Interviewer: A tyrosine on a helix of our target, head decoration protein, sits amid a cluster of residues from a 63-residue minibinder.

The target sequence is: MTSITETNNLGDLLKYEVSNLYSRDQITVAKGQNLKLGTVVGRDQDDLIKIINATATDGTQTAIGVIASDVNAKENTKAVIVTRIAMLADHAVVWPANITEEQKAAAVKQLEGRGIIIRKGV

The starting binder is: QPAAFDVRDEASHYANGALVERGRREFEAQGGDPRDRRAFSAWLRRQHPDHPEFHSFLDILFQ

The two are predicted to dock like this:
């Protein structure tokens, strides 16, 4: 790795998946969201993807995966999430700034229910 | 338990994933469409009828 490294890319985040046909879904990111690759996301009542919000009641309190690309949604924007059977590098997963350790642990457990594990890489 | 996929076992991820990938190639070779998740999942289960761990893995993968 050179001293000039681009920010997150999918190869740094996604260490294993069965196949992009099965582990990933195309989804719609809600207008107003600005997500970095690797951001943990939930899905609201309208099937729109937003950054995980542990205190929400609209469905986005539950982690369903991570966004597979940077998305700056000036309007509802199609994108891809990794949402099933995958191994993610811990250092490349992006969390909301104010998430507590308890909330993060709950989200990690929700991701494990989808066969997504977060592991510490070398 | 061997009756269910252990999501925390990395070797089990690789082993069950390999069954899916080999199965995908075999399914395609028989004229199956692996994008038809329902048909492919049913076919995979028929190829491995006595493999409850793999069926548990498929339940997660094709939810």
């Amino acid at each position: 790795m050179t001293s000039i490294t681009e920010t997150n890319n999918l190869g740094d985040l996604l260490k294993y998946e069965v196949s992009n046909l099965y582990s990933r879904d195309q989804i719609t990111v809600a207008k107003g969201q600005n997500l970095k690759l690797g951001t943990v996301v939930g899905r609201d009542q309208d099937d729109l993807i937003k950054i995980i919000n542990a205190t929400a009641t609209d469905g986005t309190q539950t982690a369903i995966g991570v966004i597979a690309s940077d998305v700056n949604a000036k309007e509802n924007t199609k994108a891809v999430i990794v949402t099933r059977i995958a191994m993610l590098a811990d250092h490349a997963v992006v969390w909301p700034a104010n998430i507590t350790e308890e909330q993060k642990a709950a989200a990690v457990k929700q991701l494990e229910g989808r066969g997504i594990i977060i592991r510490k890489g070398v | 338990q061997p009756a269910a996929f252990d999501v925390r076992d990395e070797a089990s991820h690789y082993a069950n994933g390999a069954l899916v990938e080999r199965g995908r190639r075999e399914f395609e070779a028989q004229g199956g469409d692996p994008r038809d998740r329902r048909a492919f999942s049913a076919w995979l289960r028929r190829q491995h009828p006595d493999h409850p761990e793999f069926h548990s893995f498929l339940d997660i993968l094709f939810q």

How do they meet?

Designer: Every structure and binding outcome here is a computational prediction, with no assay behind it. That tyrosine, target Y22, forms a hydrophobic patch with V18 and I85, covered by binder residues including V20, F57 and L61. The binder's first helix also lies against target Y16 and M87, while binder R8 and E10 form salt bridges with target E112 and R119. Each round edits the best binder so far, the parent sequence.

Interviewer: If you try V20F in the binder, what do you anticipate for binding?

Designer: A large predicted decline. V20, in the first helix, rests against target V18 and Y22. Phenylalanine still reaches both, but binder R37 loses its bonds to target L21 and D25, and binder Q63 leaves target R84. The larger ring may nudge the binder out of position.

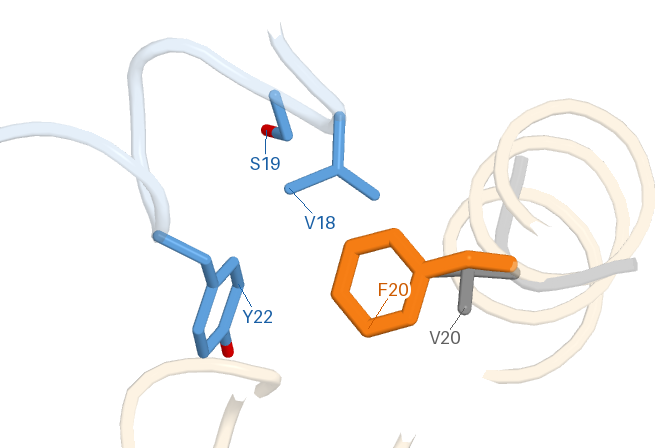
V20F beside target V18, S19 and Y22, with the old side chain gray, the new one orange and target residues blue. Each close-up shows one of several predicted models, with close polar atoms joined by dashes; the text counts only contacts that most of the models share.

Interviewer: Explain what Y14E and F57W together do to binding.

Designer: They impair predicted binding. Position 14 in the first helix still meets target Y16 and M87, and position 57 in the third still meets target V18 and I85. Other contacts shift, with binder F5 leaving target I85, for instance. Either trading a ring for a charge or adding bulk could be responsible.

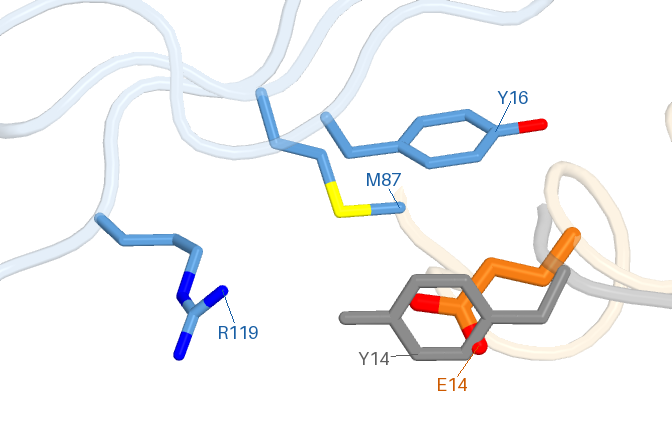
Y14E with target Y16, M87 and R119.

Interviewer: Does the L61F variant bind more tightly than the parent sequence?

Designer: No, it is predicted to bind far less tightly. L61, in the third helix, nestles among target V18, Y22 and I85, and its backbone hydrogen-bonds to target R84. With phenylalanine, the binder cannot be placed reliably, which suggests that a broad, rigid ring fits this spot poorly.

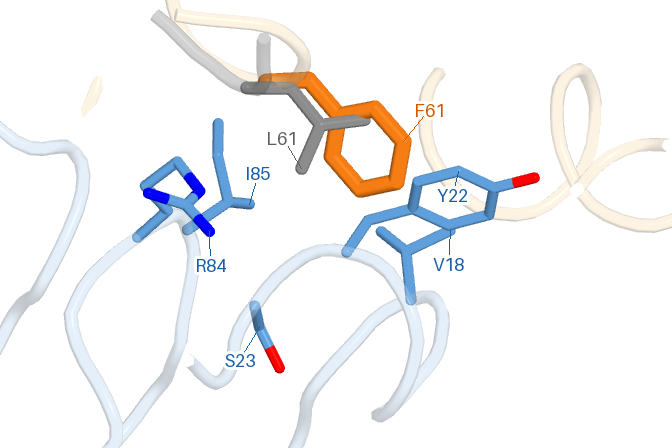
L61F among target V18, Y22, R84 and I85.

Interviewer: What would you expect from H13V?

Designer: Essentially no change in predicted binding, so the parent sequence stays. Valine keeps this first-helix position against target Y16 and M87, though the backbone hydrogen bond to Y16 disappears. Nonpolar contact seems able to stand in for histidine here.

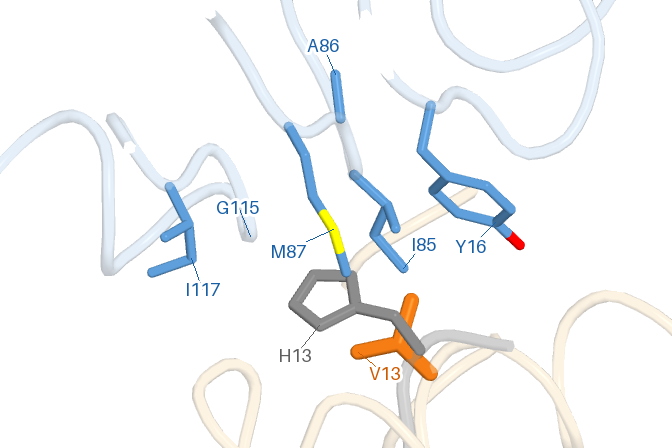
H13V near target Y16, I85, M87 and I117.

Interviewer: What do E21P and R24K do as a pair?

Designer: They severely impair modelled binding. Binder E21 and R24, both in the first helix, only graze target V18 and Y22 respectively, yet the variant has no dependable bound arrangement. Proline lacks the backbone hydrogen a helix needs, making it the likelier cause, although the edits aren't separated.

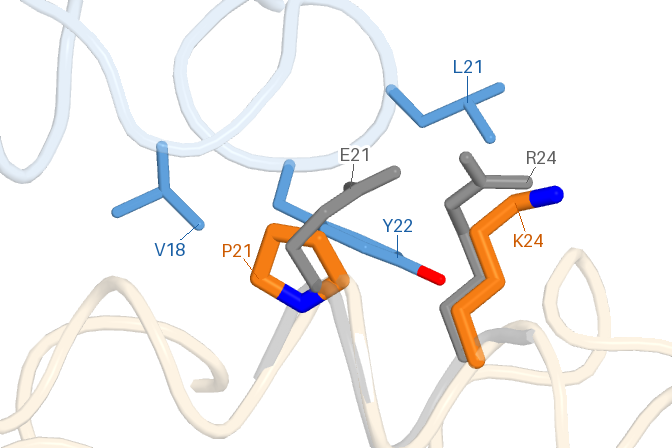
E21P and R24K laid onto the parent's pose, near target V18, L21 and Y22.

Interviewer: Does Q63R give a tighter hold than the parent sequence?

Designer: No, the predicted hold is about the same, and the edit is not kept. The binder's terminal glutamine lies against target R84. Arginine instead hydrogen-bonds to the backbone of target G113 and touches target R114, where like charges may offset the gain. Binder R37 also loses its salt bridge to target D25.

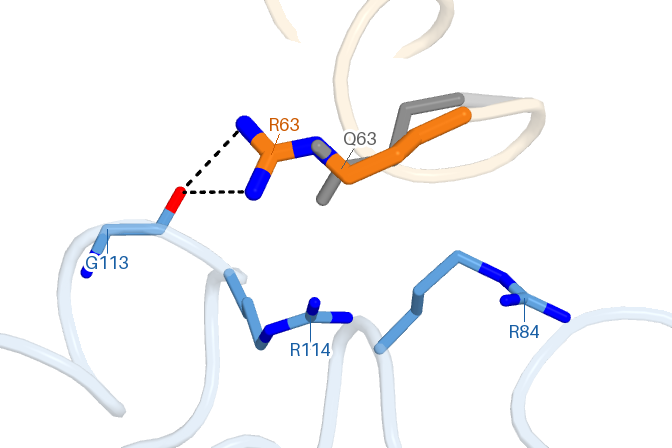
Q63R with target R84, G113 and R114.

Interviewer: If you try R24M, what do you anticipate?

Designer: A predicted improvement. Where arginine only brushes target Y22, methionine settles against both Y22 and target S19. A flexible, uncharged side chain plausibly covers the edge of the hydrophobic patch better. R24M joins the parent sequence.

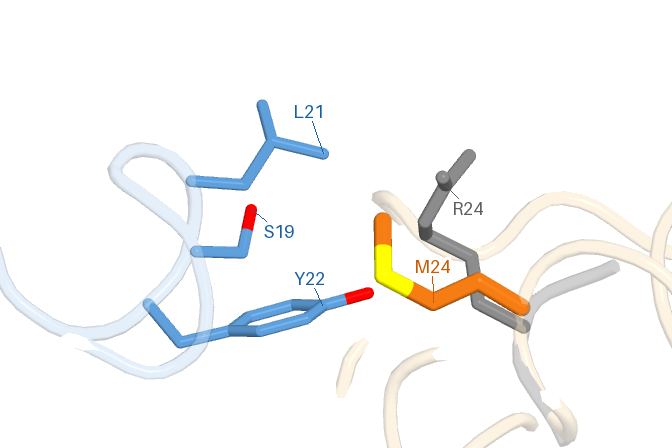
R24M beside target S19, L21 and Y22.

Interviewer: Explain the effect of G17F.

Designer: It greatly impairs predicted binding. This first-helix glycine makes only glancing contact with target Y16 and V18. Phenylalanine reaches target V18 and S19, but binder V20 comes away from target V18 and Y22. I infer that glycine's small size lets the helix sit close, while a ring props it away.

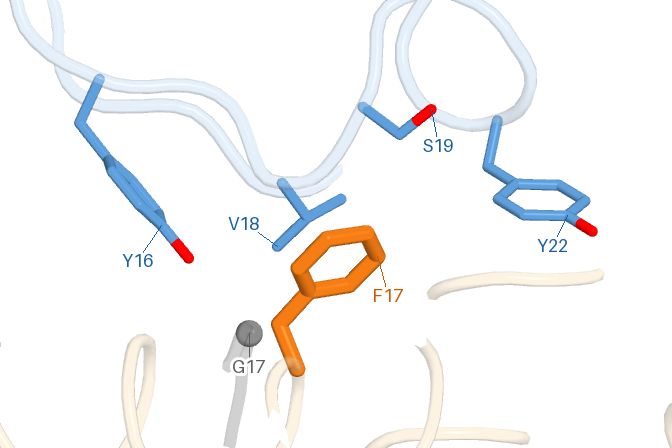
G17F with target Y16, V18, S19 and Y22.

Interviewer: Is the L61K variant a tighter binder than the parent sequence?

Designer: No, far weaker in the prediction. Leucine's fit among target V18, Y22 and I85 gives way to an uncertain placement of the whole binder. Burying a charge there is probably costly, and since phenylalanine also fares badly, shape seems to matter as well.

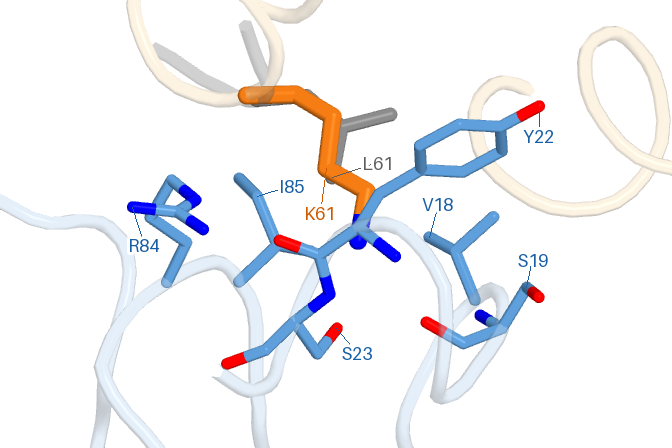
L61K laid onto the parent's pose, among target V18, Y22, R84 and I85.

Interviewer: What outcome do you expect for F62L?

Designer: Essentially unchanged computed binding, so F62 stays. Either side chain at the end of the third helix touches target Y22, suggesting that the contact needs no aromatic ring. The backbone hydrogen bond from binder L61 to target R84 goes without evident cost.

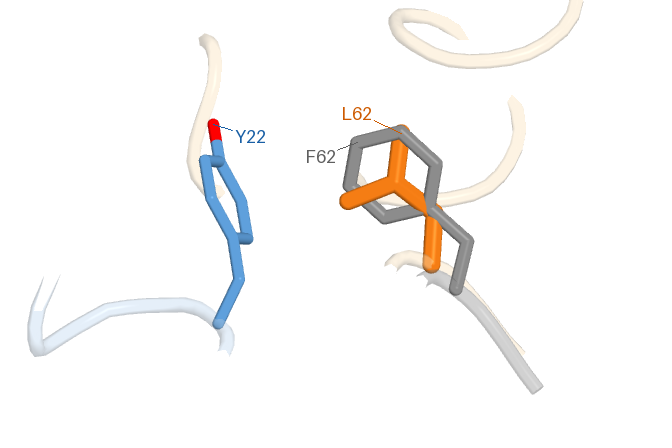
F62L beside target Y22.

Interviewer: What does R8L with F62Y do to binding?

Designer: The pair sharply impairs it in the prediction. In the parent sequence, loop residue R8 pairs with target E112, and F62 leans on target Y22. The variant has no trustworthy placement. Leucine cannot form the salt bridge, and tyrosine adds a hydroxyl that may be hard to accommodate, but their effects can't be told apart.

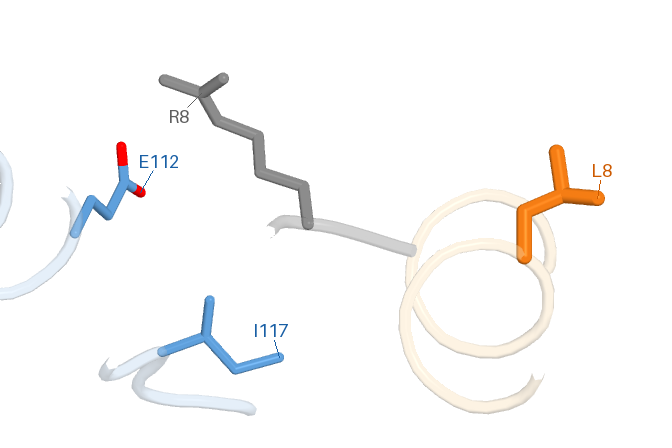
R8L laid onto the parent's pose, near target E112 and I117.

Interviewer: With V7I and I60E, does the binder hold more tightly?

Designer: No, it is expected to hold less tightly. Loop position 7 keeps target G115 but trades target E112 for R114. In the third helix, I60 lies against target I85 and R114, whereas glutamate hardly engages the surface. Losing that nonpolar cover is a plausible cause, though V7I may contribute.

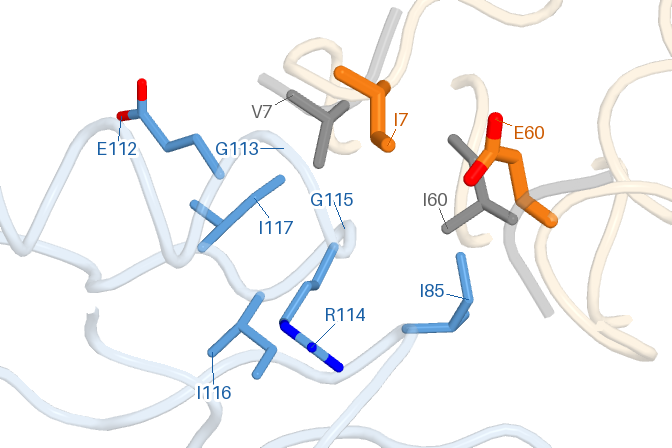
V7I and I60E with target I85, E112, R114 and G115.

Interviewer: What do you anticipate from E10Q plus L61R?

Designer: A steep predicted decline. Binder E10, in the first helix, normally touches target M87 and pairs with target R119, while binder L61 fills the hydrophobic patch. No reliable complex emerges for the variant. Arginine at 61 could be enough to explain that, given the lysine result, so the value of E10's charge remains unknown.

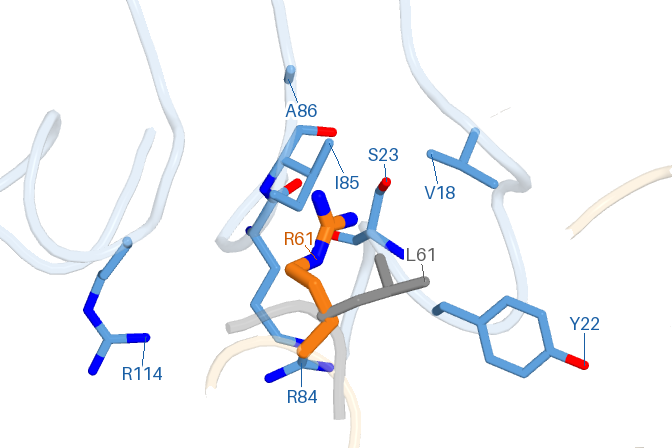
L61R laid onto the parent's pose, among target V18, Y22, R84 and I85.

Interviewer: Explain what E21Y and P34V do.

Designer: They leave modelled binding about the same, and neither is carried forward. Binder E21 skims target E17 and V18, and tyrosine finds no lasting partner. Loop position 34 hydrogen-bonds to target Y22 through its backbone, which valine also does, perhaps explaining why the swap is tolerated.

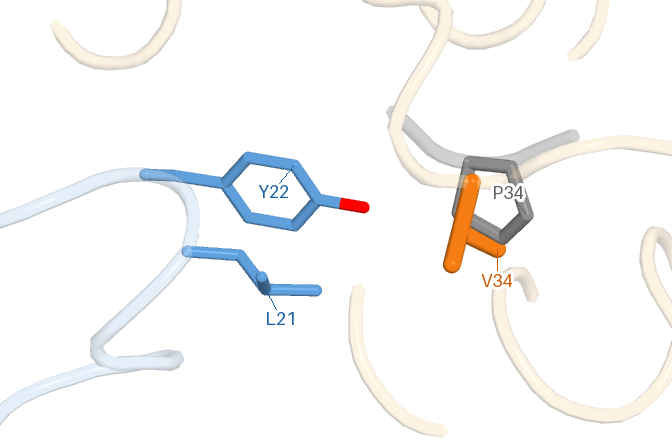
P34V beside target L21 and Y22.

Interviewer: Does the V7P variant bind more tightly than the parent sequence?

Designer: Yes, more tightly, according to the prediction. Proline touches target E112 and G115 just as valine does, so the contacts don't explain the gain. Its ring restricts the backbone and may steady this loop in a suitable shape. The parent sequence now carries V7P and R24M.

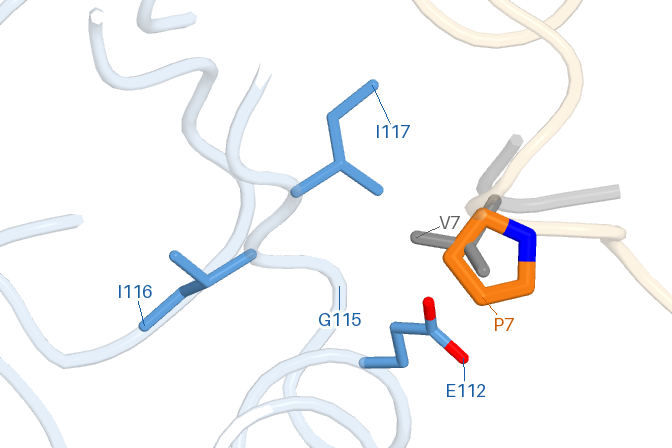
V7P near target E112, G115 and I117.

Interviewer: If you try H13E with G17L, what would you expect?

Designer: A large decline in computed binding. Binder H13 normally meets target Y16 and M87, with binder G17 close to target Y16 and V18, but the variant's position is unresolved. Glutamate brings charge to a largely nonpolar contact, and leucine may crowd position 17 as phenylalanine seems to. Either or both could matter.

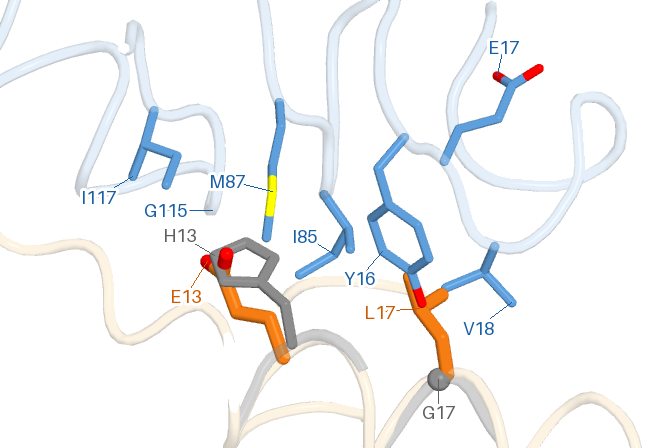
H13E and G17L laid onto the parent's pose, near target Y16, V18 and M87.

Interviewer: What do H13M and E21Q do to binding?

Designer: They enhance predicted binding. Methionine preserves histidine's contacts with target Y16 and M87, including the backbone hydrogen bond to Y16. Glutamine turns a marginal contact at binder position 21 into a hydrogen bond with the backbone of target V18. Binder P7 also shifts from target E112 to I117. Better nonpolar fit and the new bond may both help, but neither edit is isolated. Both are kept.

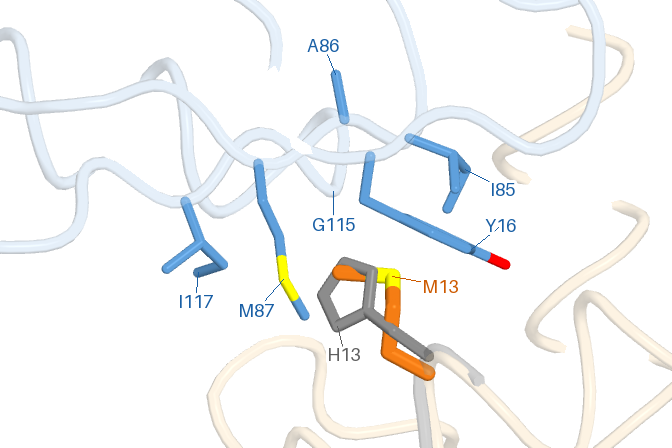
H13M with target Y16, I85, M87 and I117.

Interviewer: Which design comes out best overall?

Designer: The one carrying V7P, H13M, E21Q and R24M. It is predicted to bind far better than the starting binder, and its interface is modelled with confidence.

Its sequence is: QPAAFDPRDEASMYANGALVQRGMREFEAQGGDPRDRRAFSAWLRRQHPDHPEFHSFLDILFQ

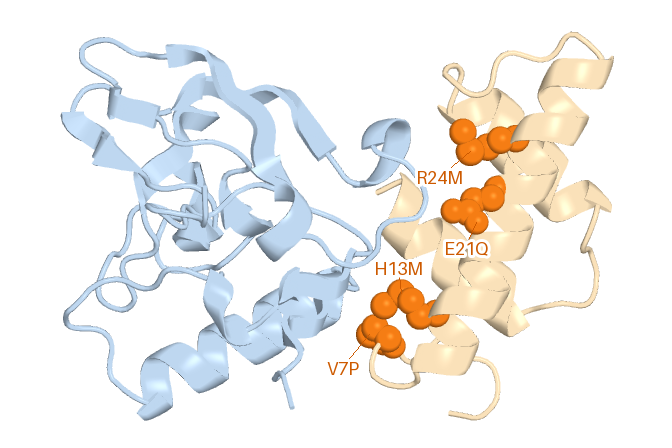
The whole final complex, with the target pale blue, the binder pale orange and the side chains changed from the start as orange spheres.

Interviewer: So what does this target want from a binder?

Designer: The predictions favor closely fitted nonpolar cover over target V18, Y22 and I85. On the binder, that means leucine at 61, valine at 20 and methionine at 24, supported by F40, F57 and I60, with phenylalanine or leucine at 62. Against target Y16 and M87, they favor an uncharged binder residue at 13 beside Y14, and the best combination has methionine there with glutamine at 21 reaching the target's backbone. Proline suits the binder's loop at 7. Binder R8 and E10 remain opposite target E112 and R119, although neither charge is examined alone.

They disfavor a charge or a phenyl ring at binder position 61 and bulky rings at 17 or 20. More tentatively, because the evidence comes from paired edits, they argue against proline within the first helix and glutamate at 13, 14 or 60.